# Minibinder substitutions against a DprA winged helix domain

The target was the DprA winged helix domain-containing protein from a Spirochaetales bacterium.

Target sequence: MELSGTSFPLGSKEARQAVRLVKILKGAKLTTGALGLALECDEATLLPQLIDLELNGVVEYKKGEGWQLRQELSC

Starting binder sequence: MKVLHEDTKILERDGNIVELTIKLDDKGTLILEIYFNGKKTTMSLYELERKTKLSKELMDEIRDVLHEKYKKPIRLIREREKKLKKKNQ

In silico complex, binder last:
Amino acid sequence: MELSGTSFPLGSKEARQAVRLVKILKGAKLTTGALGLALECDEATLLPQLIDLELNGVVEYKKGEGWQLRQELSC
Amino acid sequence: MKVLHEDTKILERDGNIVELTIKLDDKGTLILEIYFNGKKTTMSLYELERKTKLSKELMDEIRDVLHEKYKKPIRLIREREKKLKKKNQ
Repeated sequence: MELSGTSFPLGSKEARQAVRLVKILKGAKLTTGALGLALECDEATLLPQLIDLELNGVVEYKKGEGWQLRQELSC
Repeated sequence: MKVLHEDTKILERDGNIVELTIKLDDKGTLILEIYFNGKKTTMSLYELERKTKLSKELMDEIRDVLHEKYKKPIRLIREREKKLKKKNQ
């Protein structure tokens, strides 16, 4: 409802994880495995979260390279 | 919860058997069930790699399955759920 392009409630674990993902991807391109190592989080948990962010226009996946913020969000 | 996709990988190293079952449910949730020598473990992939010293090649194969075989199905399920939420009263 009042979510910034996501369906996660504010203050939820999912919202906090989305913020962490965005922060770590600022100016970077990281594979799901590299994100899992950096966040100490299971890749099986991360992949659906990253796909949700992709569907919401926050991140994009470049095959063979990894995840990065969408162009309009990489300021 | 309804499982839509399931894949099992059985791997042997130095007399140890690792069975990895990857499930995708109808909400777009990935569930990993890992059995180490027949016993279910609560270790994540991150912990499994570090604590069991499994080879990098094995871990890369597991990661490739998640990306190459499950990314598109997850996206389709979660996209469908997002559309259903918008239509929900």

All structures and outcomes described here were computed, and none was measured experimentally.

## p.Arg63Lys

Binder Arg63, in the second helix, formed a salt bridge with target Glu43. With lysine there, the predicted grip on the target neither tightened nor loosened. Lysine kept the bridge, so either cation apparently served, and the starting design was retained.

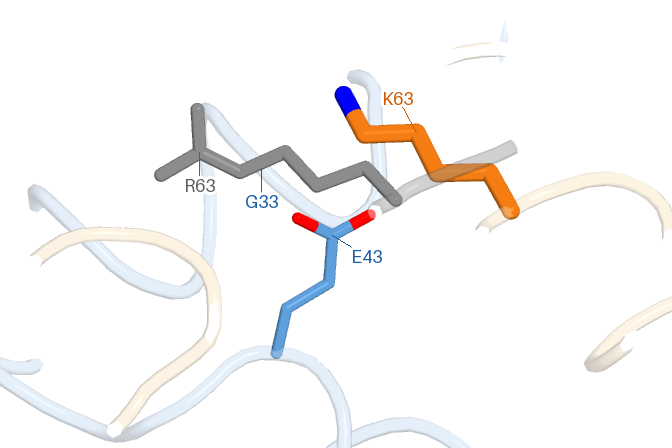
p.Arg63Lys beside target Gly33 and Glu43, with the old side chain gray, the new one orange and target residues blue. These views use one predicted model apiece and draw its polar contacts as dashes; some don't hold up in repeat predictions, and the text doesn't count them.

## p.Ser44Pro + p.Arg75Tyr

Binder Ser44, in a loop, touched target Asp42, while Arg75 in the second helix lay against target Ile51 and Leu55. The pair was predicted to strengthen binding and became the best design so far. Both positions kept their partners, and binder Tyr46 gained target Gly36, Cys41 and Asp42. Proline may have stiffened the loop, or tyrosine may have suited the nonpolar patch.

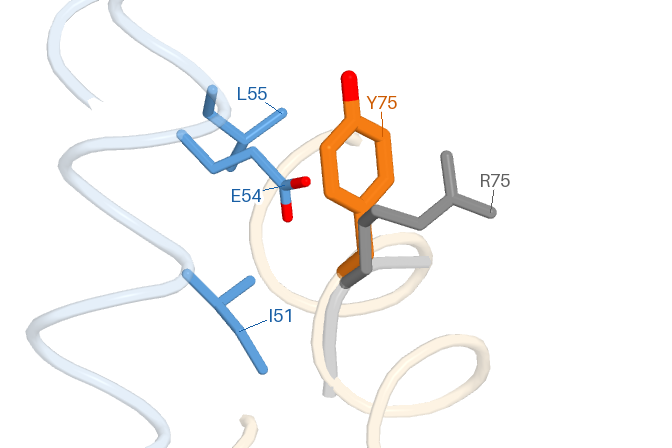
p.Arg75Tyr with target Ile51, Glu54 and Leu55.

## p.Arg63Lys + p.Leu66Lys + p.Arg78Ile

In the binder's second helix, Arg63 and Arg78 formed salt bridges with target Glu43 and Asp52, respectively, and Leu66 grazed target Leu47. The variant was predicted to bind far worse and had no reliable placement. Lys63 had been tolerated earlier, casting suspicion on the new charge near Leu47 or the removal of Asp52's partner.

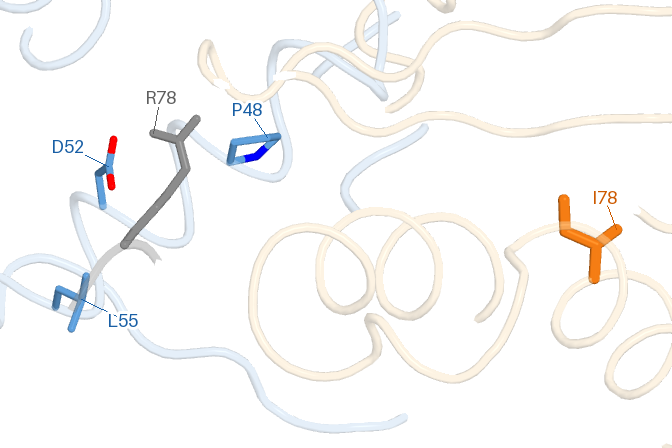
p.Arg78Ile, laid onto the earlier pose, with target Pro48, Asp52 and Leu55.

## p.Gly28Lys + p.Leu45Ala + p.Tyr75Leu

Binder Gly28, in the third strand, brushed target Pro48; Leu45, in the first helix, touched target Glu43; and Tyr75 covered target Ile51 and Leu55. The modelled interaction was greatly weakened, leaving the binding mode uncertain. Crowding at position 28 or lost bulk at the other two could have been responsible.

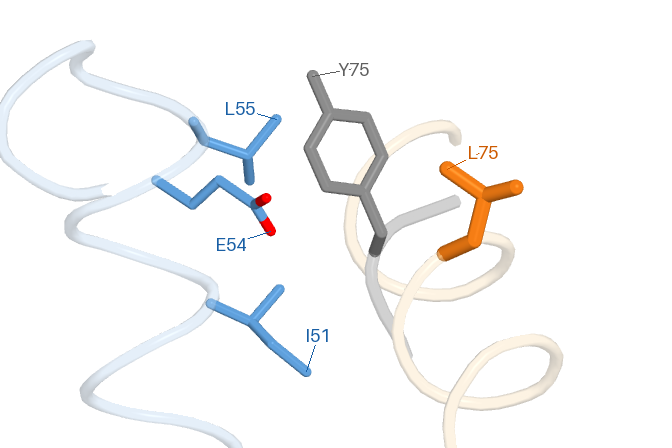
p.Tyr75Leu, laid onto the earlier pose, with target Ile51, Glu54 and Leu55.

## p.Leu30Val + p.Arg50Asn + p.Glu68Met

Binder Leu30, in the third strand, met target Ala44 and Leu47. In the helices, Arg50 skimmed target Leu37 and Glu68 formed a salt bridge with target Lys63. The predicted grip loosened sharply, and no dependable complex emerged. A shorter nonpolar side chain and two removed charges were all plausible causes.

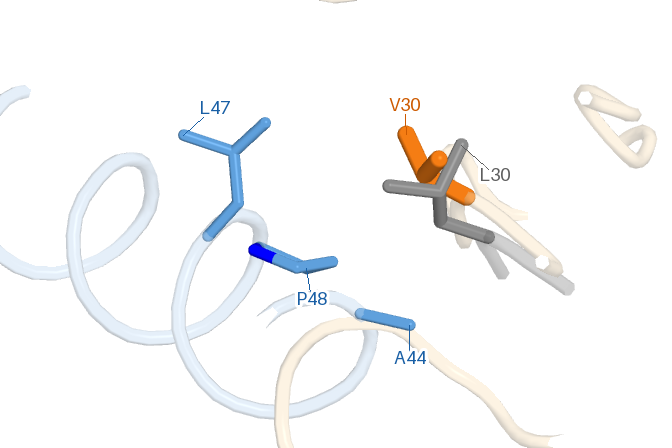
p.Leu30Val, laid onto the earlier pose, with target Ala44, Leu47 and Pro48.

## p.Glu68Gly

This substitution changed only binder Glu68, the partner of target Lys63. It was predicted to weaken binding greatly, and the binder could not be placed with confidence. Glycine cannot form a salt bridge and tends to destabilize helices, and either may have mattered.

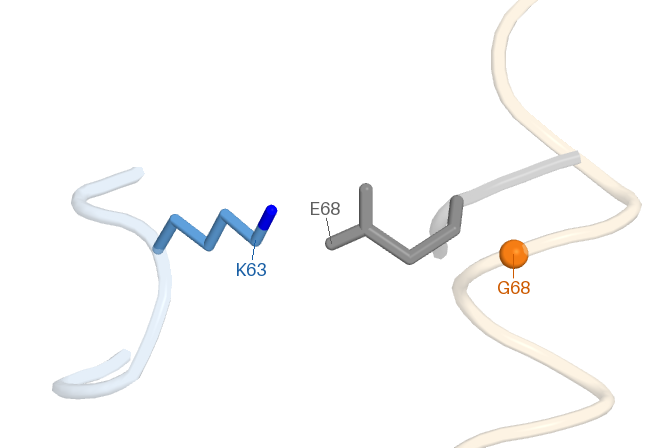
p.Glu68Gly, laid onto the earlier pose, with target Lys63.

## p.Tyr70Met

Binder Tyr70, in the second helix, had no consistent target contact. The methionine variant was predicted to bind better and was carried forward. In a shifted pose, Met70 reached target Leu3, Leu47 and Ile51, and binder Leu30 and Leu32 also met Leu3. A flexible nonpolar chain probably fitted this hydrophobic surface better than a rigid ring.

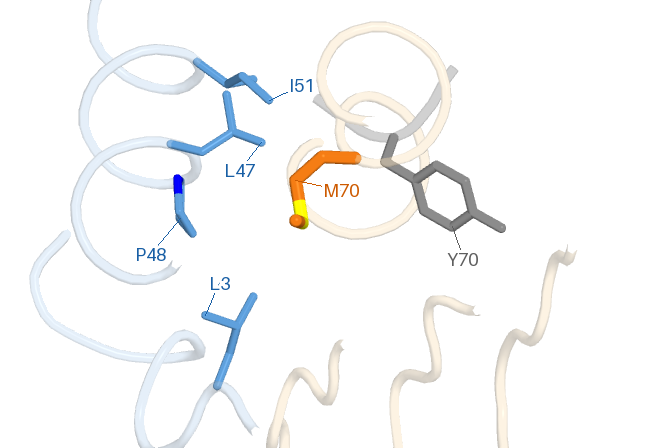
p.Tyr70Met with target Leu3, Leu47, Pro48 and Ile51, the old binder laid onto the new pose.

## p.Thr52Ile + p.His67Tyr + p.Ile77Arg

Binder Thr52, in the first helix, made no lasting target contact. In the second, His67 hydrogen-bonded to target Glu54 and touched Tyr61 and Trp67, while Ile77 brushed target Thr6 and Ser7. The predicted interaction was strengthened, making this the best design so far.

Tyr67 kept histidine's partners and added target Ile51, although binder Leu30 and Leu32 let go of target Leu3. Ile52 and Arg77 had no stable contacts, so the larger ring was the likeliest contributor, though it was not tested alone.

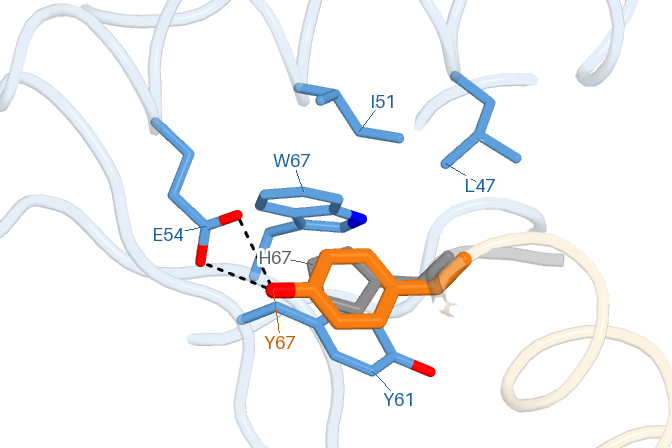
p.His67Tyr with target Leu47, Ile51, Glu54, Tyr61 and Trp67.

## p.Leu66Arg + p.Glu68Gly

Binder Leu66 and Glu68 now only grazed target Leu47 and Lys63, respectively. The modelled grip loosened greatly. The binder adopted a different pose, with neither new residue engaging the target. Gly68 had been damaging alone, so the cost of Arg66 remained unclear.

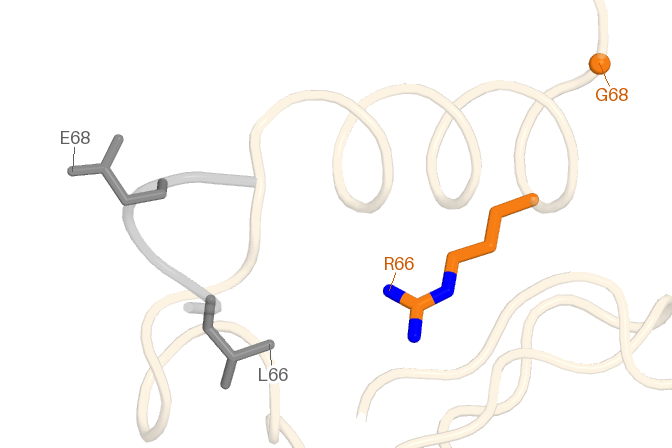
p.Leu66Arg + p.Glu68Gly, the old binder laid onto the new pose.

## p.Lys71Met + p.Ile74Phe

In the binder's second helix, Lys71 lightly touched target Ile51, and Ile74 rested on target Pro48 and Ile51. The pair was predicted to weaken binding severely. Met71 met target Leu47 and Pro48, but Phe74 found no steady partner, binder Met70 lost Leu47, and Arg78 lost its bridge to target Asp52. The bulky ring may have displaced the helix.

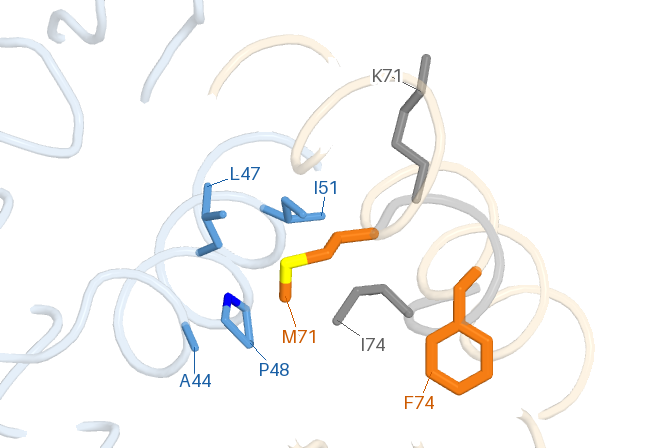
p.Lys71Met + p.Ile74Phe with target Ala44, Leu47, Pro48 and Ile51, the old binder laid onto the new pose.

## p.Leu45Ile + p.Leu66Val

Binder Leu45 lay against target Glu43, and Leu66 skimmed target Leu47. The variant was predicted to bind far worse. Both contacts survived, and binder Met70's loss of Leu47 hardly explained so large a drop. Both replacements branch near the backbone, which may have suited their helices less well than leucine.

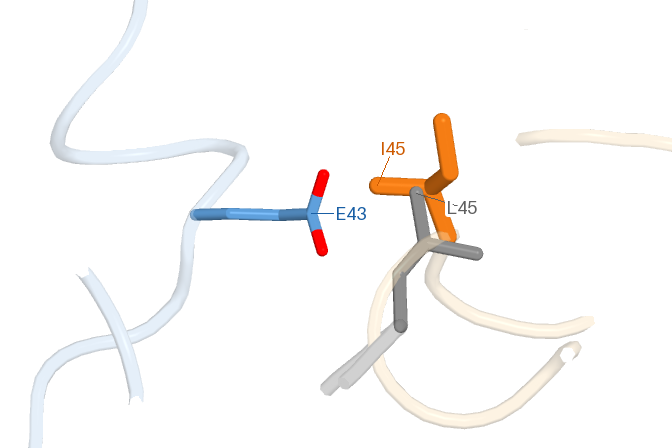
p.Leu45Ile with target Glu43.

## p.Leu45Lys + p.Arg77His + p.Arg78Thr

Binder Leu45 touched target Glu43, Arg77 had no regular partner, and Arg78 engaged target Asp52, Leu55 and Asn56. The computed interaction was much weakened. The pose changed, and none of the new residues held the target. Losing leucine's packing or Arg78's long, charged reach could have accounted for this.

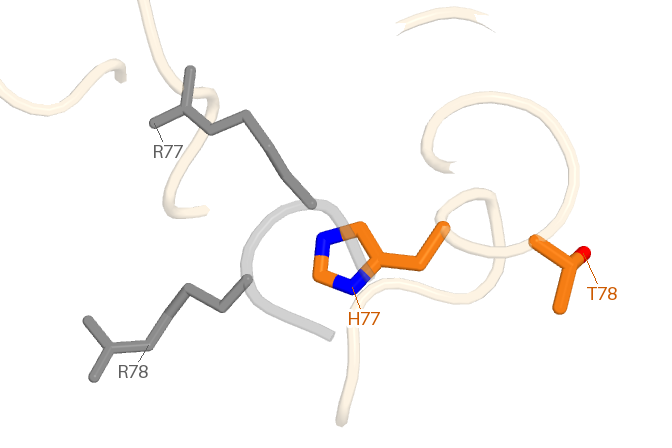
p.Arg77His + p.Arg78Thr, the old binder laid onto the new pose.

## p.Leu45Lys + p.Glu68Tyr

Binder Leu45 sat against target Glu43, with Glu68 at the fringe of target Lys63. The predicted grip loosened markedly. In a different pose, neither replacement kept a target contact. Every change at position 68 had accompanied a large loss, suggesting that glutamate mattered more than its light contact implied.

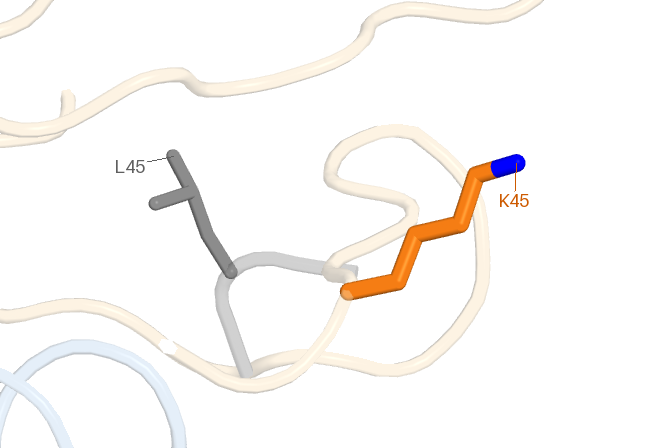
p.Leu45Lys, the old binder laid onto the new pose.

## p.Lys83Glu

Binder Lys83, late in the second helix, had no persistent target contact. Reversing its charge was predicted to weaken binding. Glu83 also stayed clear, but the pose shifted and binder Asp64 lost its hydrogen bond to the backbone of target Gly64. Repulsion from the target's acidic face was possible, though no direct contact explained the result.

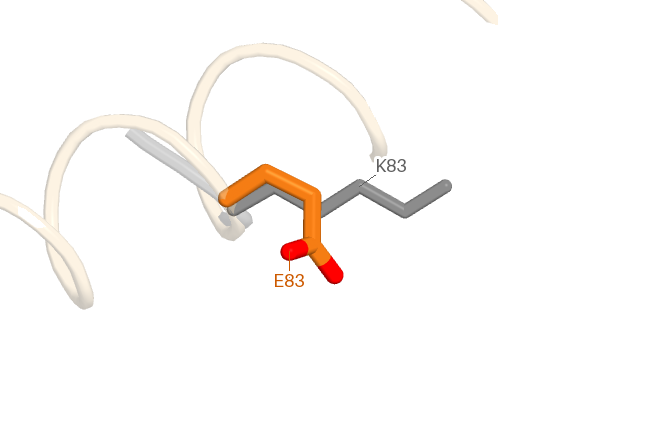
p.Lys83Glu, the old binder laid onto the new pose.

## p.Leu45Lys + p.Arg77Lys

Binder Leu45 contacted target Glu43, while Arg77 lacked a steady partner. The variant was predicted to bind much worse. The pose shifted, with Lys45 just reaching target Cys41 and Asp42, and Lys77 brushing target Ser7 and Phe8. Despite its acidic neighbors, position 45 seemed to need leucine's shape more than a positive charge.

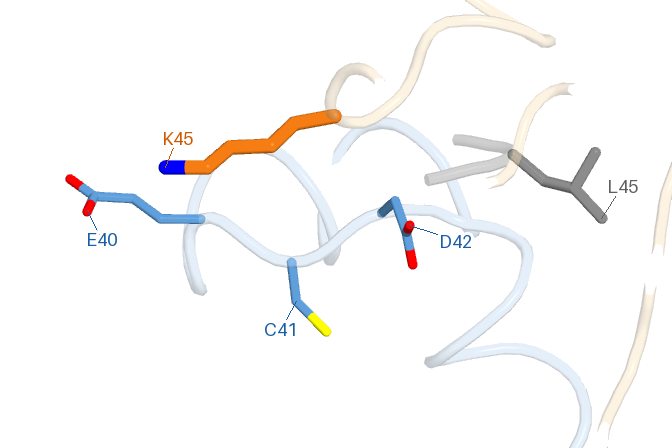
p.Leu45Lys with target Glu40, Cys41 and Asp42, the old binder laid onto the new pose.

## p.Tyr46Trp + p.Arg63Tyr + p.Ile74Val

Binder Tyr46, in the first helix, touched target Gly33 and Leu37; Arg63 paired with target Glu43; and Ile74 covered target Pro48 and Ile51. The predicted interaction was preserved, and the best design so far stood. Trp46 added hydrogen bonds to the backbone of target Gly36 and Cys41, Tyr63 moved onto target Thr32 and Gly33, and Val74 kept isoleucine's partners. Gains and losses may have cancelled.

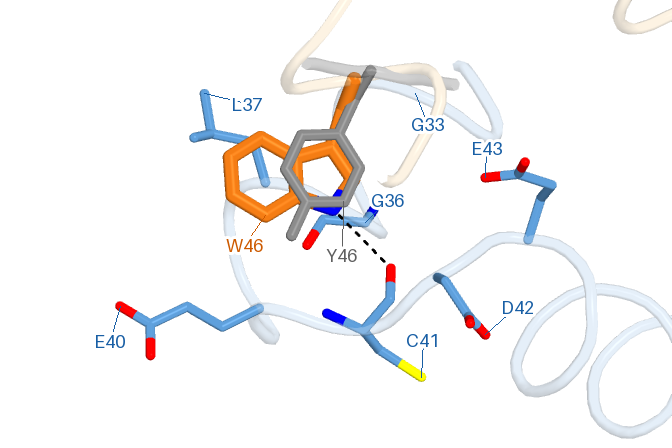
p.Tyr46Trp with target Gly33, Gly36, Leu37, Glu40, Cys41, Asp42 and Glu43.

## p.Met1Ser + p.Arg63Tyr

Binder Met1, at the amino terminus, had no steady target contact, and Arg63 formed the salt bridge with target Glu43. The predicted grip tightened, and both substitutions were kept.

Tyr63 again lay on target Thr32 and Gly33, where glycine leaves room for a ring. Target Glu43 gained contact with binder Leu32 and a hydrogen bond from Leu45's backbone, while binder Leu66 settled against target Leu47. Ser1 stayed off the interface, so tyrosine was the more probable cause, although it was never isolated.

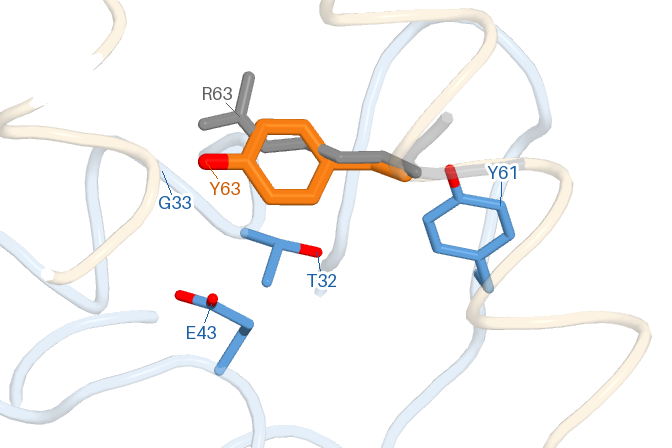
p.Arg63Tyr with target Thr32, Gly33, Glu43 and Tyr61.

## The final design

The last variant was the best overall, with a confidently modelled interface and far better predicted binding than the start. It carried p.Met1Ser + p.Ser44Pro + p.Thr52Ile + p.Arg63Tyr + p.His67Tyr + p.Tyr70Met + p.Arg75Tyr + p.Ile77Arg.

Final sequence: SKVLHEDTKILERDGNIVELTIKLDDKGTLILEIYFNGKKTTMPLYELERKIKLSKELMDEIYDVLYEKMKKPIYLRREREKKLKKKNQ

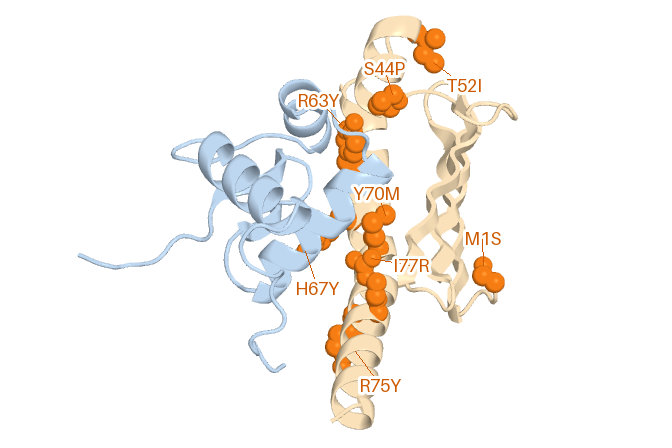
The final complex, with the target pale blue, the binder pale orange and side chains that differ from the start as orange spheres.

## What this target wants from a binder

The predictions favored aliphatic side chains over target Leu47, Pro48 and Ile51, supplied by binder Leu30, Leu66, Met70 and Ile74. Aromatic rings suited the flanks: binder Tyr46 and Tyr63 lay around target Gly33, and Tyr67 met target Tyr61 and Trp67 while hydrogen-bonding to Glu54.

Target Asp52 favored positive partners, forming salt bridges with binder Arg77 and Arg78 in the final model. Target Glu43 did not need one, and was held instead by binder Leu32, Ile34 and Leu45.

The clearest substitutions to avoid were glycine at binder position 68 and glutamate at 83, each predicted to weaken binding on its own. Replacing Leu45, Leu66 or Arg78, or pairing Met71 with Phe74, always accompanied large predicted losses, though none of those substitutions was tested singly.